Antibody substitutions at the surface of a Burkholderiales N-acetyltransferase

The target is an N-acetyltransferase from Burkholderiales, or possibly one domain of it. The site spans several strands, their neighbouring loops and a short stretch of helix, and the binder is an antibody Fv. All structures here are computational predictions, and every outcome is calculated at the modelled interface rather than measured.

Target sequence: MNEHKAQDRIVHEASPTHGVFFIEREGTRVAELTYQRGPKFATIDHTWVDDAMRGTGAGRRLVDAAVAWARTEQVKLRPVCSFARAVLQRVPEYSDVL

Starting antibody: VH: QVQLVQSGAEVKKPGSSVKVSCKASGGSIIDLPISWVRQAPGQGLEWMGWILLLNEGTNYAQKFQGRVIITADESSNTAYMELNSLKSEDTAVYYCAKYLYDDDTPKRFGGFTGLDIWGQGTMVTVSS VL: DIVLTQTPLSLPVSLGDQASISCRSSQSLKRSYFPSSLHWYLQKPGQSPKLLIYKVSKRFSGVPDRFSGSGSGTDFTLKISRVEAEDLGVYFCSQLDPSFPTTFGAGTKLELK

The predicted pose of the binder on its target:
Amino acid sequence: MNEHKAQDRIVHEASPTHGVFFIEREGTRVAELTYQRGPKFATIDHTWVDDAMRGTGAGRRLVDAAVAWARTEQVKLRPVCSFARAVLQRVPEYSDVL
Amino acid sequence: QVQLVQSGAEVKKPGSSVKVSCKASGGSIIDLPISWVRQAPGQGLEWMGWILLLNEGTNYAQKFQGRVIITADESSNTAYMELNSLKSEDTAVYYCAKYLYDDDTPKRFGGFTGLDIWGQGTMVTVSS
Amino acid sequence: DIVLTQTPLSLPVSLGDQASISCRSSQSLKRSYFPSSLHWYLQKPGQSPKLLIYKVSKRFSGVPDRFSGSGSGTDFTLKISRVEAEDLGVYFCSQLDPSFPTTFGAGTKLELK
Repeated sequence: MNEHKAQDRIVHEASPTHGVFFIEREGTRVAELTYQRGPKFATIDHTWVDDAMRGTGAGRRLVDAAVAWARTEQVKLRPVCSFARAVLQRVPEYSDVL
Repeated sequence: QVQLVQSGAEVKKPGSSVKVSCKASGGSIIDLPISWVRQAPGQGLEWMGWILLLNEGTNYAQKFQGRVIITADESSNTAYMELNSLKSEDTAVYYCAKYLYDDDTPKRFGGFTGLDIWGQGTMVTVSS
Repeated sequence: DIVLTQTPLSLPVSLGDQASISCRSSQSLKRSYFPSSLHWYLQKPGQSPKLLIYKVSKRFSGVPDRFSGSGSGTDFTLKISRVEAEDLGVYFCSQLDPSFPTTFGAGTKLELK
């Protein structure tokens, strides 16, 4: 009862200075994206996807969640993490958060 | 290669302030998180705080909160640490240092890790 | 805060000896969502610290292979297989974790007998 296509829900835990977007399966963290936050910008500094999540698009979905958050918070994203940078550079619709 | 060059030694009286500079070369400080670490004579290393200009964010050790101000200026490629209300126990060598970013793979791990480049240190002596 | 306890505080050696330095953390550094955050530095007299080992066991560029790091959780070790004169100085462990202030161990002085 712990898996179907919509079950990989992304959870966001945030503070004023940093945050994490993550996916859990059966209480075990299986993917995550972290950021450090300043007043106008957030730096994405870490993205991790467990081997069990390969081929699911989890990494891209975490970046998508960070973009949605950035739009709501009116902050810009500045990725240090190369995975997040590649996604943000390749998706033209994300230029508004760069 | 990135180098960090700090301002010269200072002698200060109790109650005054000091502002130490840390000029980067061989890379831009906009994406170099800069930490400030001090070392009192004969003592260990003590982290004071850091700045990441890329997100305009700072973070201070609780011991120094309210007394330390860490800033950076992109145009001069220089970070600064200002310590106010100086006391004799603030006598120390003050270092700036940058973090190594280890991007093992795009999909697995990334993150700031150890402090790979250090400035030469700035001796600050607080005495009456 | 995470407290790092180094032992021994002083380690007298002869050149060519094997040396082992311990760093124990007050809380586990094993985290499911962050890289291991334990690093090692060498500070030679009159110099700034230099990074030796990061992420527990990765040698920094230019660090000889006689240096190795290991450990997990709360217990970490730096080993030098054959001490050379340029290895003398004070060794610090440190941790970097976004949720905690960066902290350093008190140092271990590697010195000649």

Residues are numbered sequentially along each chain, without an antibody numbering scheme. Each step modifies the working design, the best one so far, and is compared with it.

Step 1. With valine in place of heavy-chain Tyr101, in CDR-H3, the modelled interface deteriorates sharply. The tyrosine hydrogen-bonds to the backbone of target Asp45 and Cys81 and lies against both, as well as Val80. The variant cannot be placed reliably on the target. Valine is short and has no hydroxyl, so it probably supplies neither the reach nor the polar anchoring. Tyr101 stays.

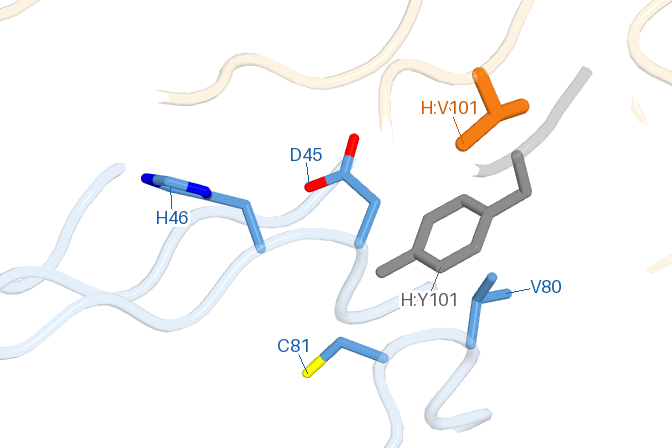
Valine in place of heavy-chain Tyr101 near target Asp45, Val80 and Cys81, with the old side chain gray, the new one orange and target residues blue. Here and below, any dashes link polar atoms that lie close in one sampled model; the text goes by what most predictions agree on, which may be fewer bonds.

Step 2. Tyrosine replaces heavy-chain Arg108 in CDR-H3, and the modelled interaction gets stronger. The arginine only grazes target Thr47, Trp48, Val49 and Arg54, whereas the tyrosine rests against target Phe83. An aromatic ring plausibly suits this partly hydrophobic patch better than a flexible cation near another arginine. Although heavy-chain Asp103 loses its hydrogen bond to the backbone of target Ser82, the variant becomes the working design.

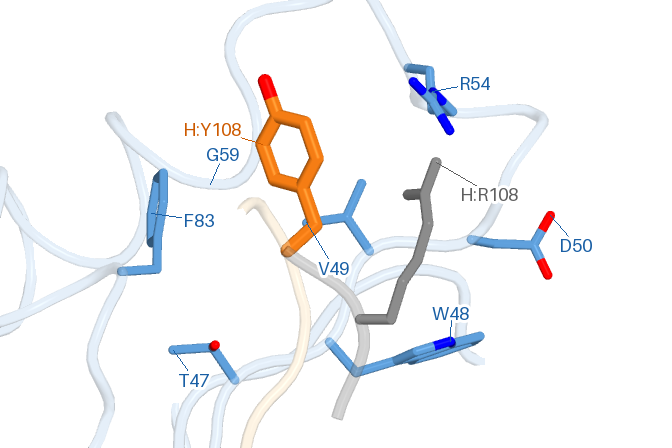
Tyrosine in place of heavy-chain Arg108, with target Trp48, Arg54 and Phe83.

Step 3. Arginine in place of light-chain Tyr33, in CDR-L1, makes the antibody much less likely to bind, by the model. The tyrosine has only a glancing contact with target Glu32, and the variant yields no trustworthy arrangement of the complex. So slight a contact does not explain the loss, though the ring may help shape its loop. The substitution is dropped.

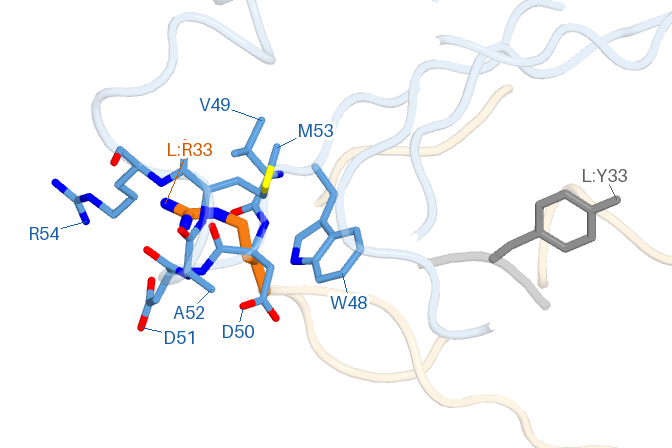
Arginine in place of light-chain Tyr33, laid onto the earlier design's pose near target Trp48, Asp50 and Arg54.

Step 4. Glycine in place of heavy-chain Lys107 comes with tyrosine in place of heavy-chain Phe109, both in CDR-H3, and computed binding goes down. Lys107 has no lasting contact, and Phe109 only brushes target His46 and Thr47. In the variant, Gly107 makes a backbone-to-backbone hydrogen bond with target Val49, while Tyr109 makes one with Thr47 and leans on Thr47 and Phe83. These added contacts leave the decline unexplained. Extra loop flexibility or a poorly accommodated hydroxyl could be responsible, and neither substitution is kept.

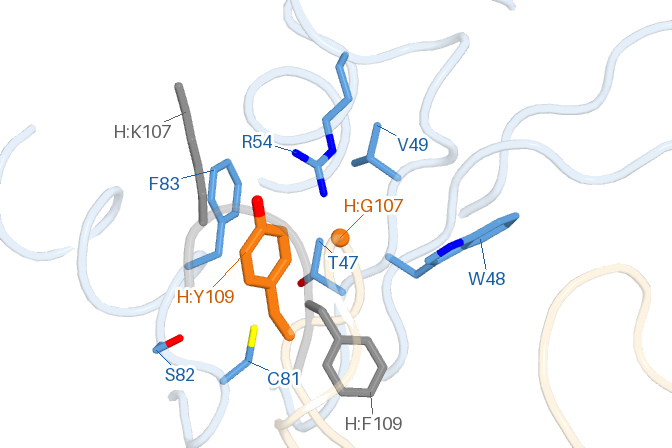
Glycine in place of heavy-chain Lys107 and tyrosine in place of heavy-chain Phe109, with target Thr47, Val49 and Phe83.

Step 5. Tyrosine takes the place of heavy-chain Leu54 in CDR-H2, and glutamine that of light-chain Phe34 in CDR-L1. The modelled interaction gets far weaker. In the working design, Leu54 touches target Arg78 and hydrogen-bonds to it through the backbone, while Phe34 lies against target His46. The variant has no dependable position on the target. Crowding near Arg78 and loss of the ring beside His46 are both possible causes, and the pair is discarded.

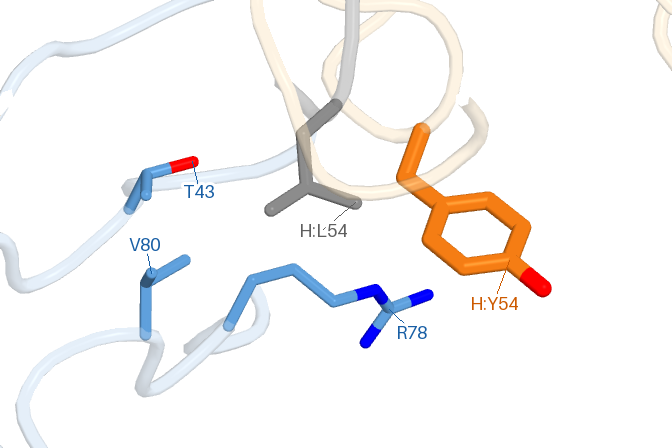
Tyrosine in place of heavy-chain Leu54, with target Thr43, Arg78 and Val80.

Step 6. Alanine in place of both light-chain Phe34 (CDR-L1) and light-chain Ser99 (CDR-L3) sends computed binding steeply down. Phe34 ordinarily meets target His46, and the backbone of Ser99 hydrogen-bonds to target His18, but the model cannot settle on a complex for the variant. Alanine could in principle retain a backbone bond, so suspicion falls on the missing ring, as in step 5, although neither step isolates it. Both original residues remain.

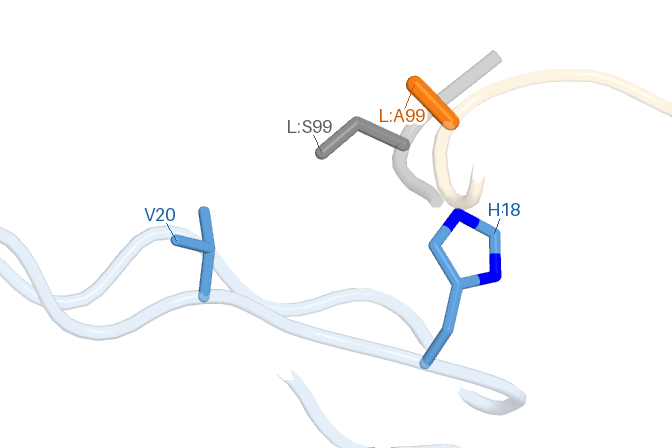
Alanine in place of light-chain Ser99, with target His18 and Val20.

Step 7. When serine replaces heavy-chain Gly110 in CDR-H3, the modelled interface deteriorates. Serine keeps the glycine's backbone hydrogen bond to target His46 and adds bonds to target Thr47 through both backbone and side chain. Heavy-chain Tyr108 also gains contact with target Arg54, and heavy-chain Phe109 with His46. These gains do not account for the result. The loop may need a conformation that glycine adopts more easily, and Gly110 is retained.

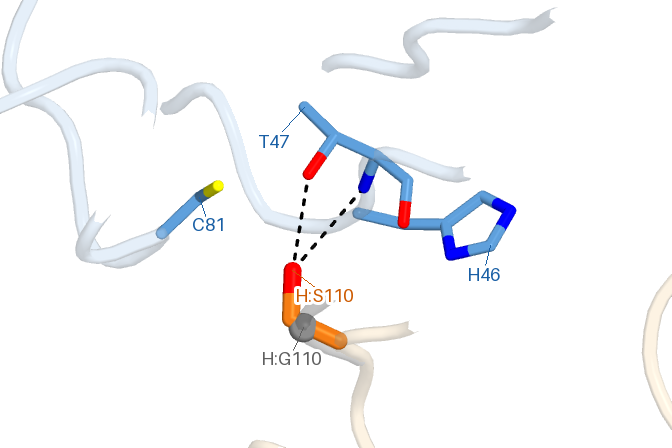
Serine in place of heavy-chain Gly110, with target His46, Thr47 and Cys81.

Step 8. With glutamine in place of heavy-chain Tyr108, in CDR-H3, the design is far less likely to bind, by the model. The tyrosine contacts target Phe83, whereas the glutamine variant has no credible docking. Since both arginine and glutamine fare worse than tyrosine here, the position appears to prefer a broad ring to a flexible polar chain. The working design is unchanged.

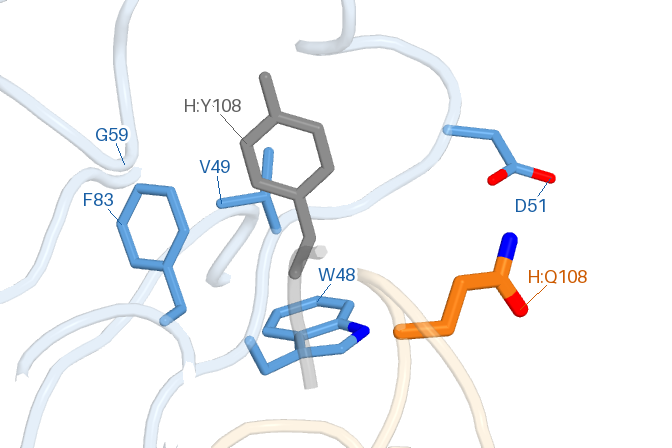
Glutamine in place of heavy-chain Tyr108, laid onto the earlier design's pose near target Trp48, Val49 and Phe83.

Step 9. Proline in place of heavy-chain Thr105 (CDR-H3) accompanies leucine in place of light-chain Pro98 (CDR-L3), and the modelled interface improves. Neither threonine nor proline at heavy-chain position 105 touches the target consistently. At light-chain position 98, a backbone hydrogen bond to target His18 gives way to leucine contact with target Gln36. Proline may stiffen CDR-H3 while leucine covers more surface, but their contributions cannot be separated. Both enter the working design.

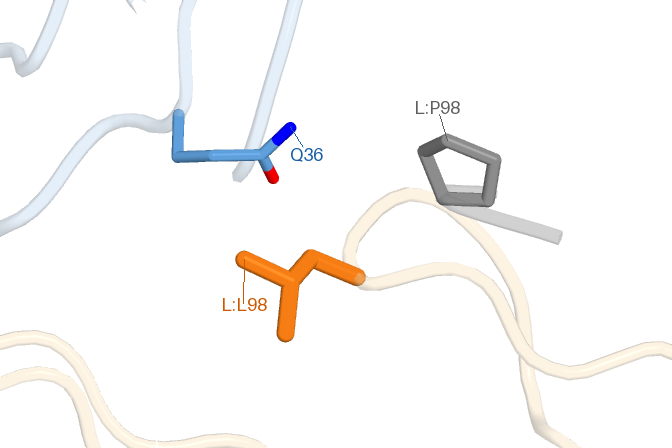
Leucine in place of light-chain Pro98 beside target Gln36, with the old binder laid onto the new pose.

Step 10. The CDR-H3 substitutions are glycine in place of heavy-chain Pro106 and tyrosine in place of heavy-chain Phe109, and the modelled interaction gets weaker. A faint contact between Pro106 and target Arg54 disappears. Phe109, which by now pairs backbones with target Thr47 and touches Thr47 and Phe83, gives way to a tyrosine lying against target Trp48. Heavy-chain Tyr108 loses its own contact with Trp48, and heavy-chain Gly111 its backbone bond to target Asp45. The loop seems to shift, and new contacts from heavy-chain Tyr101 to target Cys81 and heavy-chain Asp103 to target Ser82 evidently do not compensate. Neither substitution is carried forward.

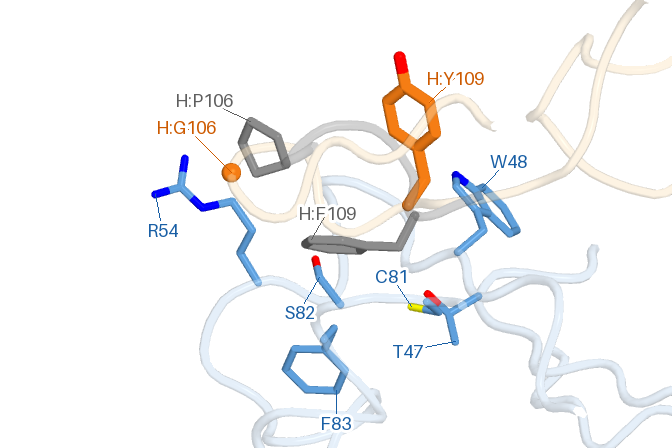
Glycine in place of heavy-chain Pro106 and tyrosine in place of heavy-chain Phe109, with target Thr47, Trp48, Arg54 and Phe83.

Step 11. Computed binding goes down markedly with leucine in place of heavy-chain Phe109 (CDR-H3) and methionine in place of light-chain Tyr33 (CDR-L1). Leucine still touches target Thr47 and Phe83 and adds Val49, but the backbone bond to Thr47 passes to heavy-chain Gly110. Methionine meets target His46, whereas the tyrosine now lies against Trp48. Heavy-chain Tyr101 and Gly111 both lose hydrogen bonds to the backbone of target Asp45, despite some added contact around target Val80 and Cys81. Hydrophobicity alone may not replace the shape of these rings, and both are retained.

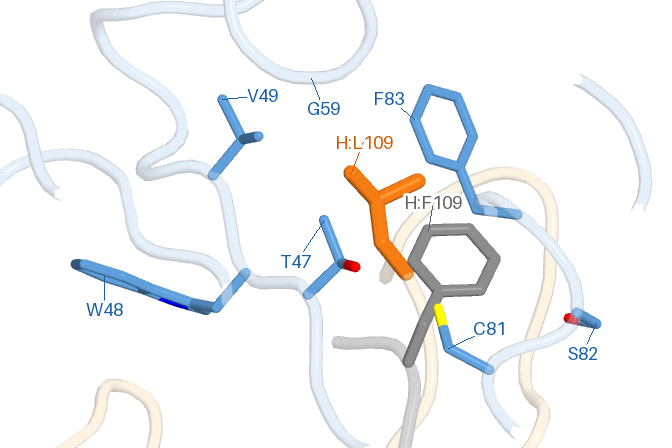
Leucine in place of heavy-chain Phe109, with target Thr47, Val49 and Phe83.

Step 12. Glycine in place of heavy-chain Leu54, in CDR-H2, leaves computed binding essentially unchanged. The leucine's contact and backbone bond with target Arg78 vanish, and glycine merely skims target Lys40 and Phe41. However, heavy-chain Asp31 forms a salt bridge with Arg78 and touches target Val80. Heavy-chain Asn55 gains a bond to the backbone of target Phe41 while losing its packing against Thr43. These exchanges apparently balance, suggesting that the leucine is dispensable, but it stays in the working design.

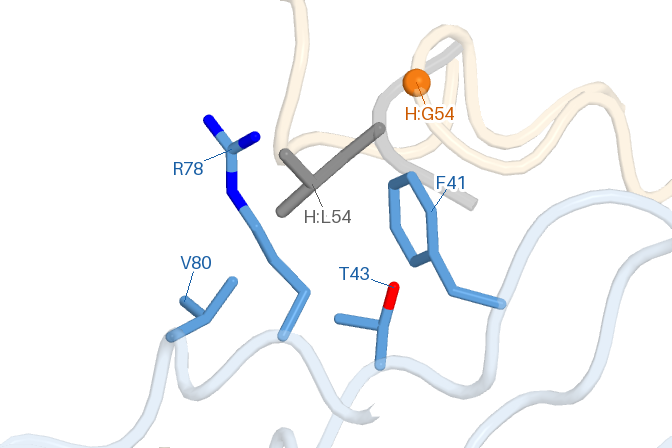
Glycine in place of heavy-chain Leu54, with target Phe41, Thr43, Arg78 and Val80.

Step 13. Glutamate replaces heavy-chain Gly111 (CDR-H3), phenylalanine replaces light-chain Leu98 (CDR-L3), and the modelled interface deteriorates severely. Gly111 pairs backbones with target Asp45, and Leu98 sits against target Gln36, while the variant's placement is too uncertain to interpret. Glutamate would bring bulk and negative charge close to an aspartate, and phenylalanine may be too large for the leucine's space. Either could be at fault, and both are set aside.

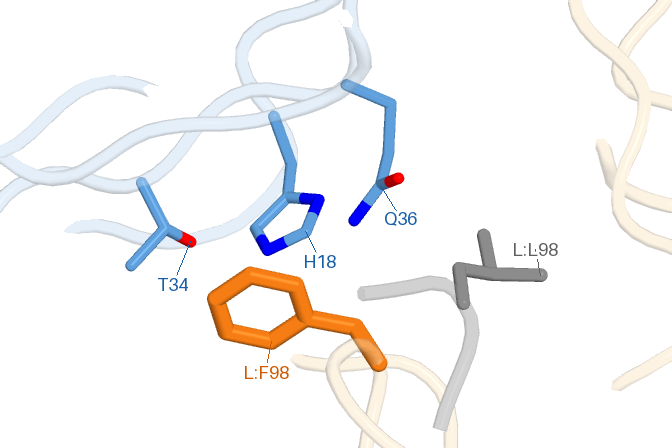
Phenylalanine in place of light-chain Leu98, with target His18, Thr34 and Gln36.

Step 14. Isoleucine in place of heavy-chain Asn55 (CDR-H2), together with serine in place of heavy-chain Gly111 (CDR-H3), makes the antibody more likely to bind, by the model. The asparagine hydrogen-bonds to target Thr43 and the backbone of Gln36, and touches Gly38, Phe41 and Thr43. Isoleucine gives up those bonds but nestles against target Gln36, Arg37, Gly38, Phe41, Ala42 and Thr43. Serine loses the glycine's backbone bond to target Asp45 and only grazes Asp45 and His46. Elsewhere, heavy-chain Pro106 gains contact with target Arg54, and heavy-chain Leu52 leaves target Thr43. Broader nonpolar coverage by isoleucine is a plausible explanation, though it is not tested alone. The pair is carried forward.

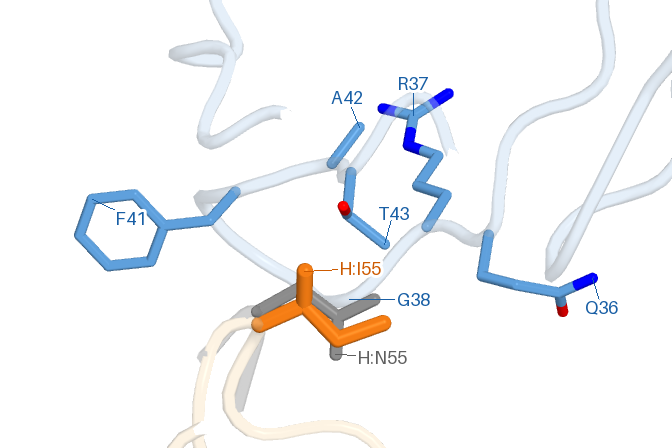
Isoleucine in place of heavy-chain Asn55, with target Gln36, Gly38, Phe41 and Thr43.

Step 15. With valine in place of heavy-chain Ile55 (CDR-H2) and glutamine in place of heavy-chain Phe112 (CDR-H3), the modelled interaction gets much weaker. Ile55 fills the turn between target Gln36 and Thr43, and Phe112 covers target Asp45 and Val80. No convincing complex emerges for the variant. Valine trims the first contact and glutamine puts a polar amide at the second, so both may contribute. Neither is adopted.

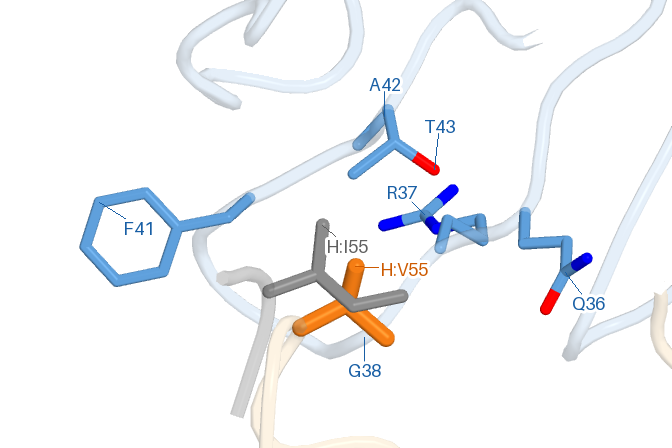
Valine in place of heavy-chain Ile55, with target Gln36, Gly38, Phe41 and Thr43.

The best design overall is that of step 14, whose interface is confidently modelled and whose predicted binding is far better than at the start. It carries heavy-chain Ile55, Pro105, Tyr108 and Ser111 and light-chain Leu98.

Final antibody: VH: QVQLVQSGAEVKKPGSSVKVSCKASGGSIIDLPISWVRQAPGQGLEWMGWILLLIEGTNYAQKFQGRVIITADESSNTAYMELNSLKSEDTAVYYCAKYLYDDDPPKYFGSFTGLDIWGQGTMVTVSS VL: DIVLTQTPLSLPVSLGDQASISCRSSQSLKRSYFPSSLHWYLQKPGQSPKLLIYKVSKRFSGVPDRFSGSGSGTDFTLKISRVEAEDLGVYFCSQLDLSFPTTFGAGTKLELK

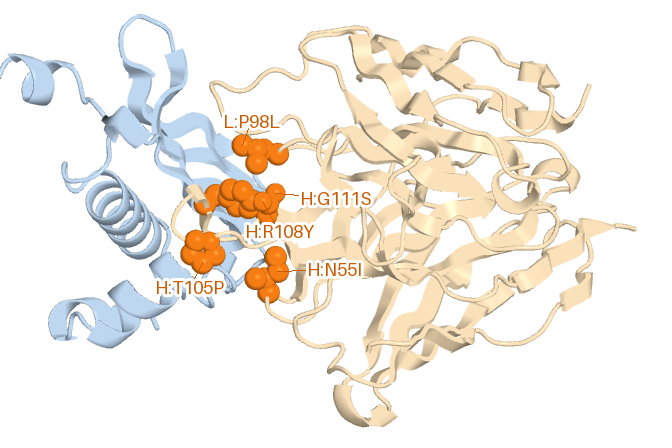
The whole final complex, with the target pale blue, the antibody pale orange and side chains that differ from the start as orange spheres.

For this target, the predictions favor a CDR-H3 that combines aromatic side chains with backbone hydrogen bonds. The clearest preferences are heavy-chain Tyr101, which bonds to the backbone of target Asp45 and Cys81, and heavy-chain Tyr108, which lies against target Trp48 in the final complex. Heavy-chain Gly110, bonded to target His46, does better than serine. Paired substitutions give less direct support for heavy-chain Phe109 at target Thr47 and Phe83, heavy-chain Phe112 at target Asp45 and Val80, and a branched hydrophobic residue such as heavy-chain Ile55 beside target Phe41.

On the light chain, the predictions favor rings at positions 33 and 34, near target His46, Trp48 and Asp50, and accommodate Leu98, which ends up against target Thr34. Light-chain Arg31 adds a salt bridge to target Glu32, though its contribution is untested. Heavy-chain position 54 tolerates glycine, and heavy-chain position 111 accepts a small side chain. The predictions argue against exchanging interface rings for smaller, polar or charged residues, and more tentatively against adding glycines to CDR-H3 or an acid beside target Asp45. Extra hydrogen bonds alone do not ensure a better modelled interface.